Substitutions in an antibody Fv against a Parcubacteria bAvd-like protein

The site on this bAvd-like domain-containing protein from the Parcubacteria group posed a problem of mixed chemistry. Its helices placed aromatic and aliphatic side chains among charged and polar ones, so an antibody Fv had to cover greasy surface without stranding groups that needed water or a partner. All structures and binding outcomes described here were computational estimates, and none was measured.

Target sequence: MINDPNKLSGQFSIDIPIFKKTYDFMREFYIFELDFPKKDRYTLGQRCEFYIVDILEGIMMAAQTEKSRKLQILEGVSNKLDLLKVFIRLSADLKILSDKRYVVCQNHLQEIGRMLGGWIRSVRE

Starting Fv: VH: EVQLVQSGAEVKKPGESLKISCKGSGYDFARRKLGWVRQMPGKGLEWMGLISPSWNHIEYSPSFQGQVTISADKSITTAYLQWSSLKASDTAMYYCARIGLLFHPGLDSWGQGTLVTVSS VL: DIVMTQTPLSSPVTLGQPASISCRSSQSLVQFEMFNQLSWLQQRPGQPPRLLIYEASKRYSGVPDRFSGSGAGTDFTLKISRVEAEDVGVYYCMQNKKPPPTFGGGTKVEIK

Computed backbone of the complex, before any changes:
């Protein structure tokens, strides 16, 4: 019982898995961007990169901030994640991302969203 | 081409107010944290506090909480450090510096410094 | 706050000889199980600080390769393999893992 560190966020800092997942997404998105048409890379692609970096910064800031002040930061991260999802969907709608790559992005973003939701709920308690 | 340009040197008397500035250019000002560092004559570096404009987040080092006000105006990409009532012990060099992220090296850009002299 | 302890306070060196500066933190600087949030700064006389090393060992753009950083966790080292006249100044370590960011006390490198 005492040696089962996996059950609560206290033993596993919830910030570590969400950061790693978002970092992995950023690496994969940069690879996908290599196939964007030049004009879309500097506009839509760059916009997505900025949101991913903002999300990583927000996660880092929330990890470094006391519990009573984390909620505002995490809600900001949630808003940026929602905007990122919109731009990823737009990329697929415009045929800049293939359907296969869109599904990969969607899976990453949904998992990040679940982790973020869990973190927000834990901070509210 | 990132630049942080600070306002010029100030000579003040105790009890006066002061607001110094740090204007950022060459990057997305609102998305990066910017910090203020004090260096008293002949002394080392001391962290005063930071602002993250996009997160509406300001943190102060405990030694400076209530002693200064940090603010920013995103529309002109400028951060401020402000005293309501200066003391002689506020005589120092003040730097602004951009705070790093995972993919952006920490403190990779520094302002040139603003010398504040407070004497009677 | 995370306390950063630098040694030595002063490092007089002969031109062309190595210099070594130590920095110890009161807590681990490992963030996200991936990164050591430790930077090395150089402040030449009369100038603002400038970044030399970030993430403990990564040389910032334009920094000569005679500067190297090493270490992890709580123990970090900055080495200058062959000290040149332009290396005179004060060197600071700084952590940015846990607010507030904190600096070491500085190490003055000077030519003897």
């Amino acid at each position: 019982m005492i040696n089962d560190p996996n059950k609560l966020s206290g033993q596993f800092s919830i910030d570590i898995p969400i950061f790693k997942k978002t970092y992995d997404f950023m690496r994969e998105f940069y690879i996908f961007e290599l196939d964007f048409p030049k004009k879309d890379r500097y506009t839509l692609g760059q916009r997505c990169e900025f949101y991913i970096v903002d999300i990583l910064e927000g996660i880092m800031m929330a990890a470094q901030t006391e519990k009573s002040r984390k909620l505002q930061i995490l809600e900001g991260v949630s808003n940026k994640l929602d905007l990122l999802k919109v731009f990823i969907r737009l990329s697929a709608d415009l045929k800049i991302l293939s359907d296969k790559r869109y599904v990969v992005c969607q899976n990453h973003l949904q998992e990040i969203g679940r982790m973020l939701g869990g973190w927000i709920r834990s901070v509210r308690e | 081409e990132v630049q942080l340009v600070q306002s010029g040197a100030e000579v003040k008397k105790p009890g006066e107010s002061l607001k110094i500035s740090c204007k950022g250019s060459g990057y997305d000002f609102a998305r990066r944290k910017l910090g203020w560092v004090r260096q008293m004559p002949g002394k080392g570096l001391e962290w005063m506090g930071l602002i993250s404009p996009s997160w509406n987040h300001i943190e102060y080092s405990p030694s400076f909480q209530g002693q200064v006000t940090i603010s920013a105006d995103k529309s002109i990409t400028t951060a401020y450090l402000q005293w309501s009532s200066l003391k002689a012990s506020d005589t120092a060099m003040y730097y602004c510096a951009r705070i790093g992220l995972l993919f952006h090296p920490g403190l990779d850009s520094w302002g040139q410094g603003t010398l504040v002299t407070v004497s009677s | 706050d995370i306390v950063m302890t630098q040694t030595p306070l002063s490092s007089p060196v002969t031109l062309g000889q190595p210099a070594s500066i130590s920095c110890r933190s009161s807590q681990s600087l490992v963030q996200f199980e991936m990164f050591n949030q430790l930077s090395w700064l150089q402040q030449r006389p009369g100038q603002p600080p400038r970044l030399l090393i970030y993430e403990a060992s990564k040389r910032y753009s334009g920094v000569p390769d005679r500067f190297s950083g090493s270490g992890a966790g709580t123990d970090f080292t900055l080495k200058i393999s062959r000290v040149e006249a332009e290396d005179v100044g004060v060197y600071y370590c700084m952590q940015n893992k846990k607010p507030p960011p904190t600096f070491g006390g500085g190490t003055k490198v000077e030519i003897k």

Residues were numbered sequentially along each chain rather than by an antibody scheme. Each step altered the incumbent, the best design up to that point, and was compared with it.

Step 1, heavy-chain H57F in CDR-H2, increased predicted affinity and gave a new incumbent. The histidine had only grazed target M61, T65, R69 and I73, whereas the phenylalanine settled against the last three. A larger, less polar ring probably suited this patch, where even threonine and arginine offered hydrocarbon surface.

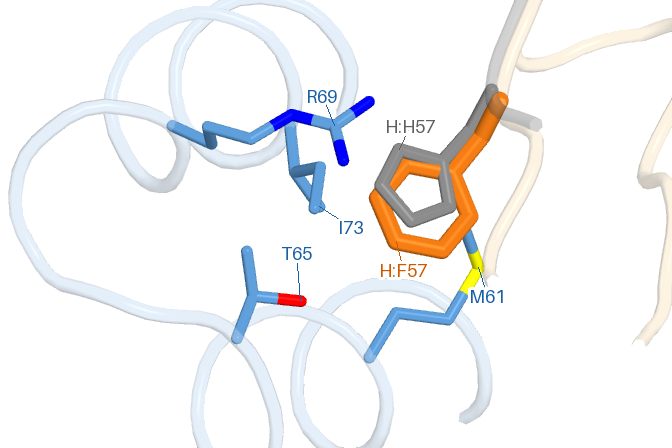
Heavy-chain H57F beside target M61, T65, R69 and I73, with the old side chain gray, the new one orange and target residues blue. The close-ups each come from a single predicted structure, whose polar contacts are dashed; the description keeps to bonds found in a majority of the models.

In step 2, light-chain P99L in CDR-L3 strengthened the modelled interaction and was carried forward. Both residues lay against target Q64, but leucine added a backbone-to-backbone hydrogen bond to it. Proline lacks an amide hydrogen and restricts the main chain, so replacing it plausibly allowed this pairing. Neighbouring light-chain K98 gained contact with target Q64 and a hydrogen bond to the backbone of target A63, while heavy-chain F57 lost contact with target T65.

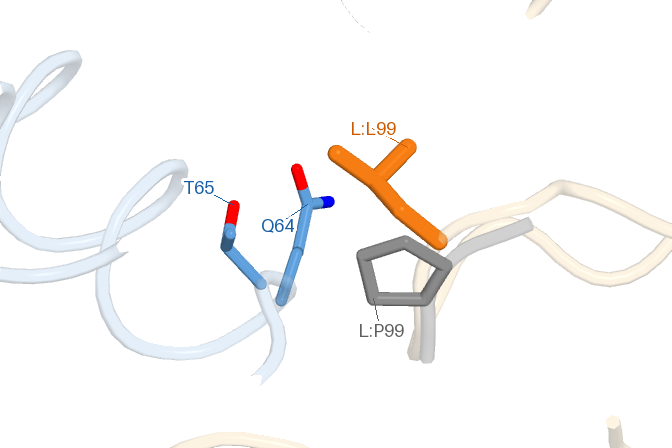
Light-chain P99L near target Q64 and T65, with the old binder laid onto the new pose.

Heavy-chain F57W, in step 3, left predicted affinity about the same, and phenylalanine stayed. In the incumbent, that ring now rested on target M61, R69 and I73; tryptophan kept these partners and also reached T65 and Q72. The wider coverage brought no evident benefit, suggesting that phenylalanine already occupied the useful part of the patch.

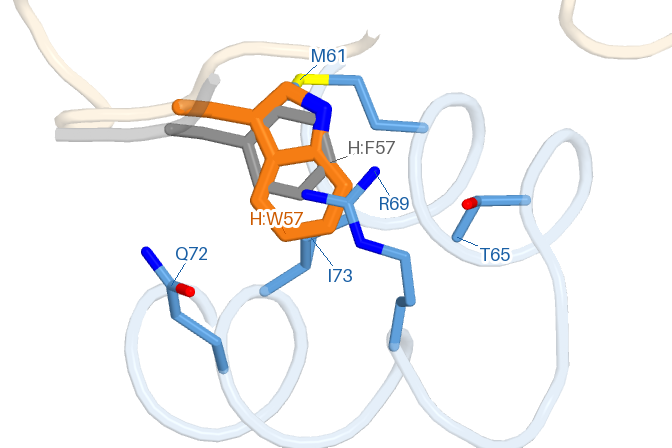
Heavy-chain F57W with target M61, T65, R69, Q72 and I73.

Step 4, light-chain N36T in CDR-L1, was predicted to be tolerated without advantage and was not retained. Neither small polar side chain made a lasting contact with the target, which fitted the neutral result. Light-chain L99 picked up a contact with target T65, to no apparent effect.

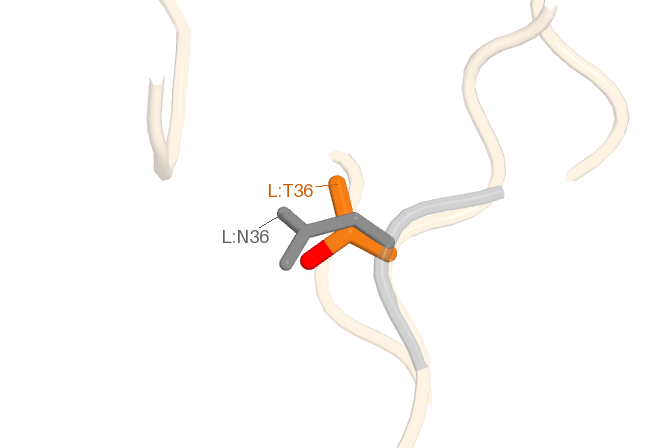
Light-chain N36T, with no target residue close enough to be drawn.

With light-chain F32W in CDR-L1, the step 5 variant was predicted to bind far more weakly and was discarded. Phenylalanine had nestled among target D15, I16, F19, I59, M60 and A63, a mostly hydrophobic pocket. Tryptophan formed a hydrogen bond to D15 but lost I59 and A63, and light-chain K98 came away from target Q64. The bulkier indole probably could not sit the same way, a cost the new bond did not repay.

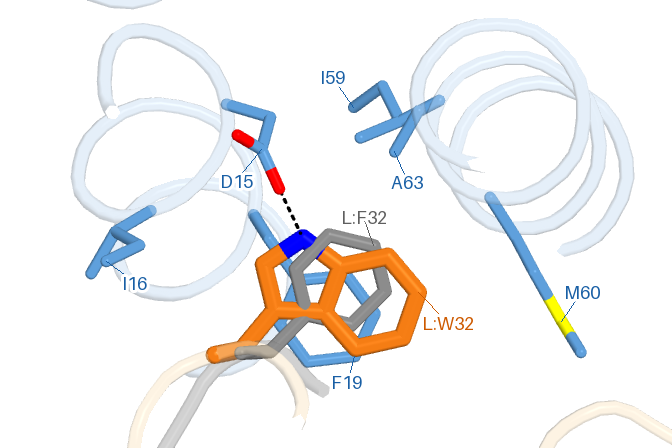
Light-chain F32W among target D15, I16, F19, I59, M60 and A63.

Step 6 introduced heavy-chain F57Q, and predicted affinity decreased, leaving the incumbent in place. Glutamine still met target M61 and I73 but no longer R69, and heavy-chain K33 lost its contact with target M61. A flexible polar amide seemed a poor replacement for a flat, nonpolar face.

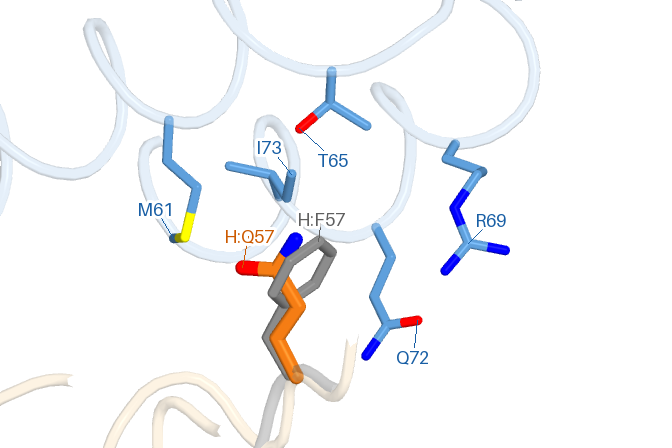
Heavy-chain F57Q with target M61, T65, R69, Q72 and I73.

In step 7, heavy-chain E59Y in CDR-H2 made little difference to the modelled interaction and was not kept. Glutamate and tyrosine each only brushed target R69. The position appeared too peripheral either for the acid to pair firmly with that arginine or for the ring to stack on it.

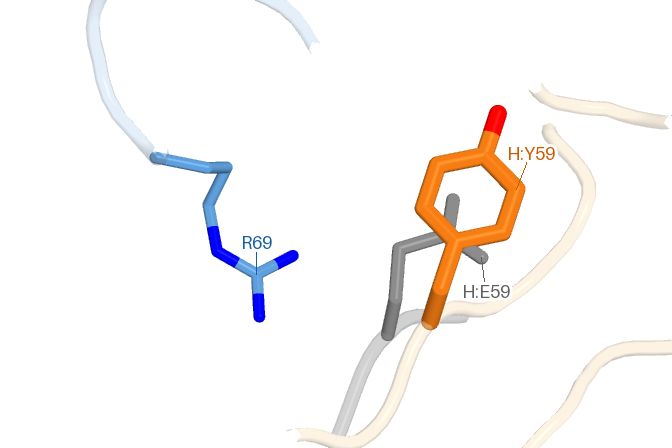
Heavy-chain E59Y beside target R69.

Step 8 combined heavy-chain F57H + light-chain E33W, a pair that was predicted to be damaging and was dropped. Of phenylalanine's target partners, histidine kept only I73. In CDR-L1, tryptophan gave up glutamate's salt bridge to target K20 and lay against I16, F19 and K20. Also lost were the backbone hydrogen bond from heavy-chain I58 to target R69 and the contacts of heavy-chain K33 with target M61 and light-chain M34 with target F19. Reversing step 1 probably contributed, but the tryptophan's own effect could not be separated.

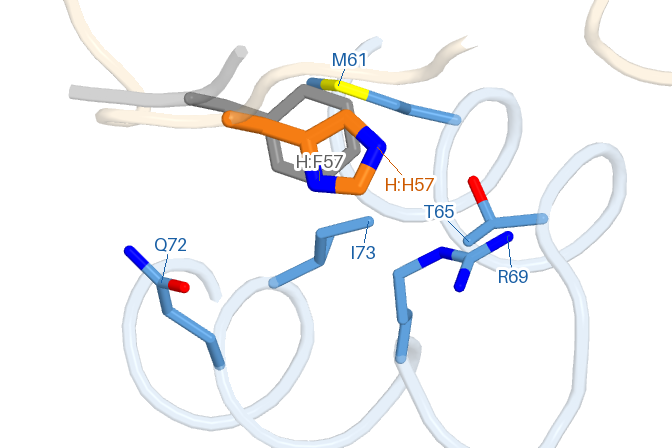
Heavy-chain F57H with target M61, T65, R69, Q72 and I73.

Heavy-chain F57N made the step 9 variant less likely to bind, by the model, and the incumbent stood. The short, polar asparagine scarcely reached target M61, R69 and I73, and light-chain K98 lost contact with target Q64. Heavy-chain E59 gained a hydrogen bond to target T65, and heavy-chain L101 a contact with target E57, but these apparently did not make up for the missing ring.

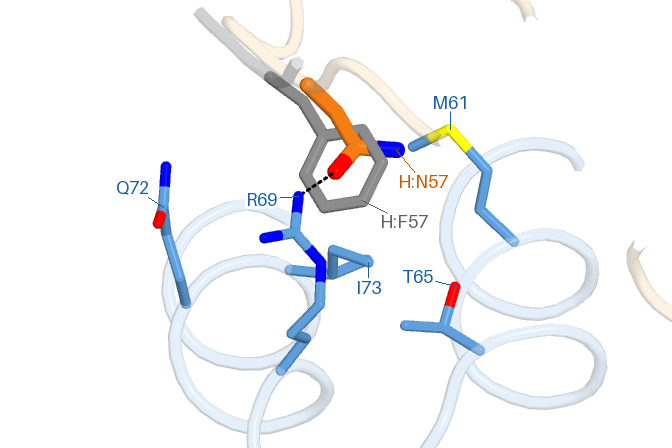
Heavy-chain F57N with target M61, T65, R69, Q72 and I73.

Step 10, light-chain E33D, was predicted to be neutral, so glutamate remained. Glutamate had leaned on target I16 and formed a salt bridge with K20, whereas aspartate, one methylene shorter, only skimmed both. The ion pair may have been worth little, as is common where water competes for the charges.

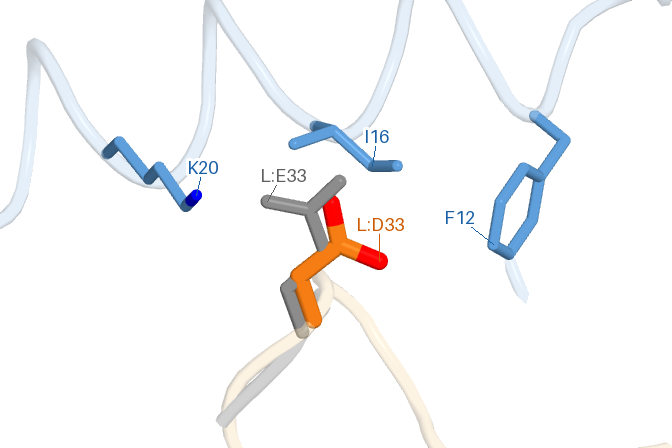
Light-chain E33D near target F12, I16 and K20.

In step 11, light-chain F32D sharply decreased predicted affinity and was rejected. The variant could not be placed reliably on the target, so its contacts were unknown. A likely explanation was that aspartate removed the ring from among target I16, F19, I59 and M60 and offered a negative charge close to that of target D15.

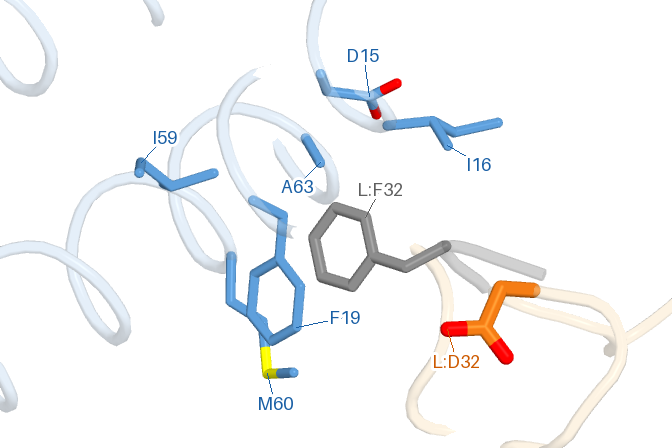
Light-chain F32D laid onto the earlier design's pose, with target D15, I16, F19, I59, M60 and A63.

With heavy-chain L102F in CDR-H3, the step 12 variant was predicted to bind about as tightly as the incumbent and did not replace it. Leucine had touched target F19, L56 and M60, and phenylalanine kept these while adding Y23. Either hydrophobic side chain seemed adequate for this nonpolar stretch.

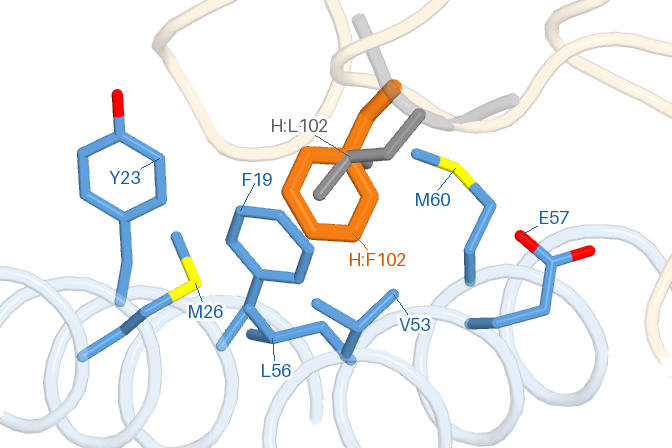
Heavy-chain L102F with target F19, Y23, M26, V53, L56, E57 and M60.

Light-chain E33N, in step 13, left the modelled interaction essentially unchanged and was not adopted. The uncharged asparagine lost the salt bridge to target K20 and kept only a glancing contact with I16. Together with step 10, this suggested that neither glutamate's length nor its charge was essential.

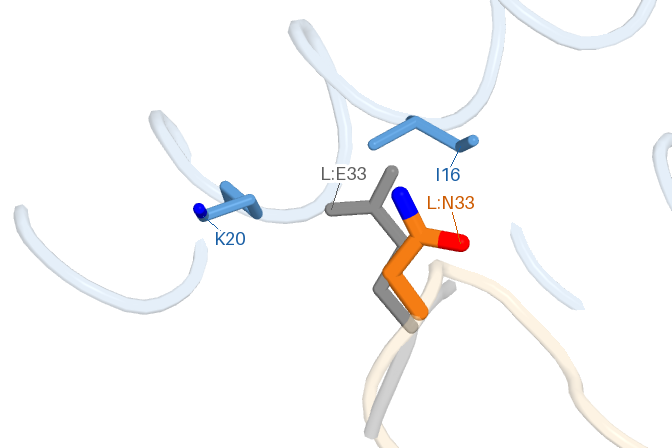
Light-chain E33N near target I16 and K20.

Step 14, heavy-chain F57L, weakened the modelled interaction, and phenylalanine was retained. Leucine held on to target M61 but lost R69 and I73. Hydrophobicity alone therefore seemed insufficient: across the residues tried here, the patch appeared to favor the reach and broad nonpolar face of phenylalanine or tryptophan.

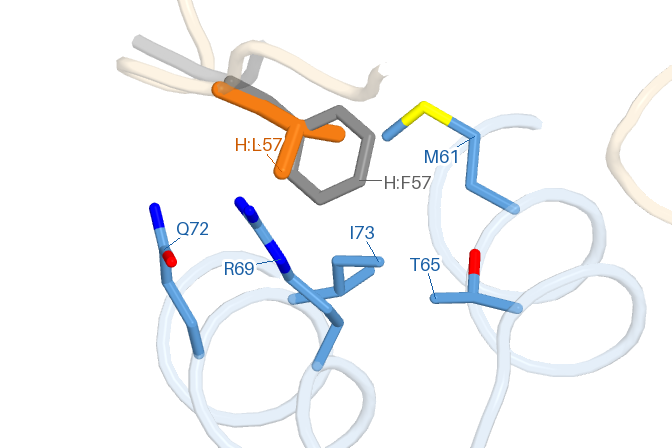
Heavy-chain F57L with target M61, T65, R69, Q72 and I73.

Step 15 combined heavy-chain L101F + light-chain P101Y, and the variant was predicted to bind more tightly, becoming the incumbent. In CDR-H3, leucine had hardly reached target E57, whereas phenylalanine lay against F19, V53, L56, E57 and M60. Adjacent heavy-chain L102 shifted from target F19, L56 and M60 to Y23 and M26, and heavy-chain W55 gained a hydrogen bond to target E57. In CDR-L3, proline had made no persistent contact, while tyrosine both rested on target Q64 and hydrogen-bonded to it. Fuller hydrophobic coverage and the added polar bonds were both plausible causes, but neither substitution was tested alone.

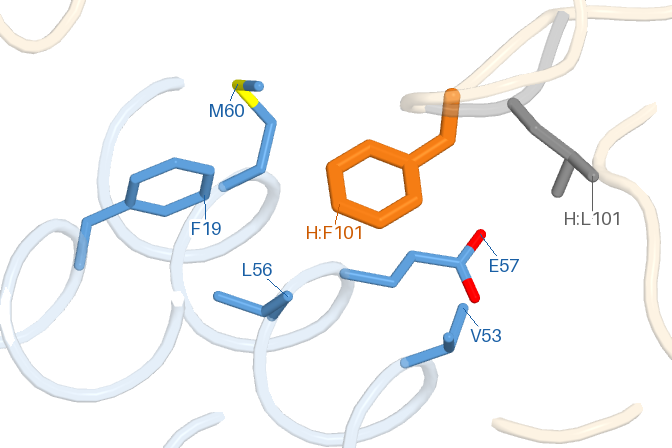
Heavy-chain L101F with target F19, V53, L56, E57 and M60.

Step 16 applied light-chain F32W to this new incumbent; the modelled interaction became much weaker, and the variant was set aside. Tryptophan again hydrogen-bonded to target D15 and lost A63, although this time it kept I59. The hydrogen bonds from heavy-chain W55 to target E57 and from light-chain Q31 to target Q64 disappeared, as did the packing of light-chain E33 against target K20. New contacts of heavy-chain L102 with target L56 and light-chain K98 with the target A63 backbone did not compensate. A large penalty in both backgrounds suggested that the indole itself fitted poorly.

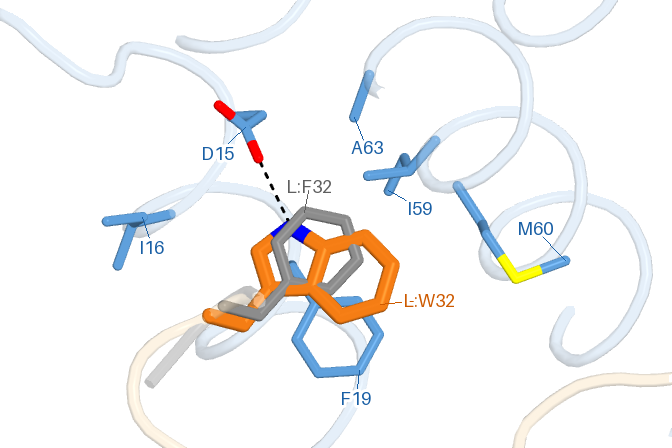
Light-chain F32W with target D15, I16, F19, I59, M60 and A63.

In step 17, light-chain Q31H in CDR-L1 decreased predicted affinity and was not kept. Glutamine had lain against target M60 and hydrogen-bonded to Q64, whereas histidine only grazed M60, A63 and Q64. The stiffer imidazole probably could not put a polar atom where the amide had been. A backbone hydrogen bond gained between heavy-chain W55 and target Q72 did not offset the loss.

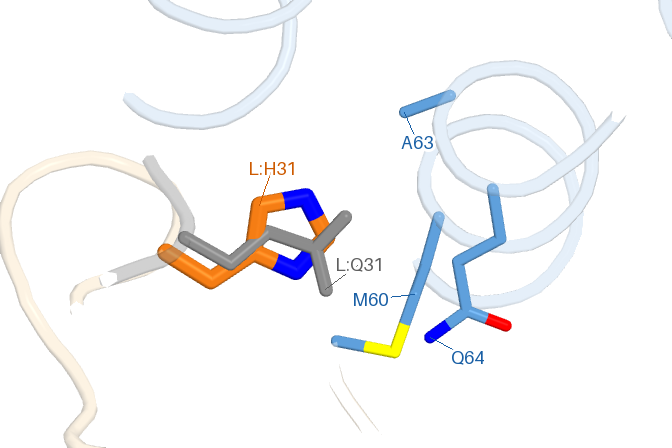
Light-chain Q31H near target M60, A63 and Q64.

The best design overall was that of step 15, carrying heavy-chain H57F + L101F and light-chain P99L + P101Y. It was predicted to bind far more tightly than the starting Fv, and its interface was modelled with confidence.

Final Fv: VH: EVQLVQSGAEVKKPGESLKISCKGSGYDFARRKLGWVRQMPGKGLEWMGLISPSWNFIEYSPSFQGQVTISADKSITTAYLQWSSLKASDTAMYYCARIGFLFHPGLDSWGQGTLVTVSS VL: DIVMTQTPLSSPVTLGQPASISCRSSQSLVQFEMFNQLSWLQQRPGQPPRLLIYEASKRYSGVPDRFSGSGAGTDFTLKISRVEAEDVGVYYCMQNKKLPYTFGGGTKVEIK

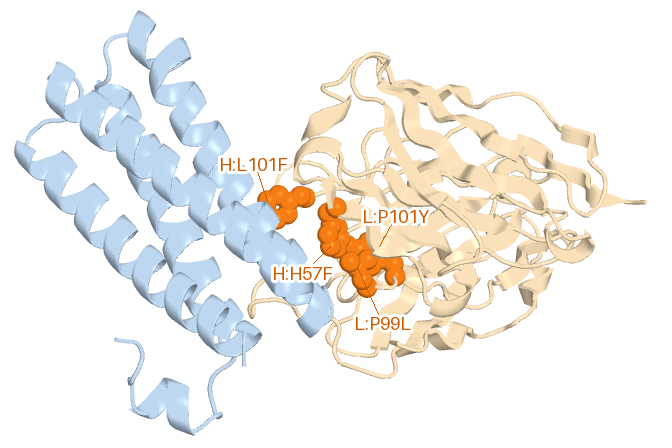
The whole final complex, with the target pale blue, the binder pale orange and side chains that differ from the start as orange spheres.

Taken together, the predictions favored aromatic rings sized to the target's hydrophobic patches. Light-chain position 32 was the most sensitive tested and preferred phenylalanine among target I16, F19, I59, M60 and A63. Heavy-chain 57 did best with phenylalanine or tryptophan over target M61, R69 and I73, and heavy-chain 102 accepted leucine or phenylalanine. Heavy-chain F101 and light-chain Y101 were favored as a pair. Target Q64 served as a polar anchor, hydrogen-bonded by light-chain Q31 and Y101 and the backbones of light-chain N96 and L99. Heavy-chain W55 spread across target residues from G58 to K80, and heavy-chain R31 and K33 formed salt bridges with target D54 and E57 respectively, although these positions were never varied.

Light-chain 33 and 36 and heavy-chain 59 were indifferent to the single substitutions tried. The predictions argued against tryptophan or aspartate at light-chain 32, histidine in place of glutamine at light-chain 31, and histidine, an amide or leucine at heavy-chain 57.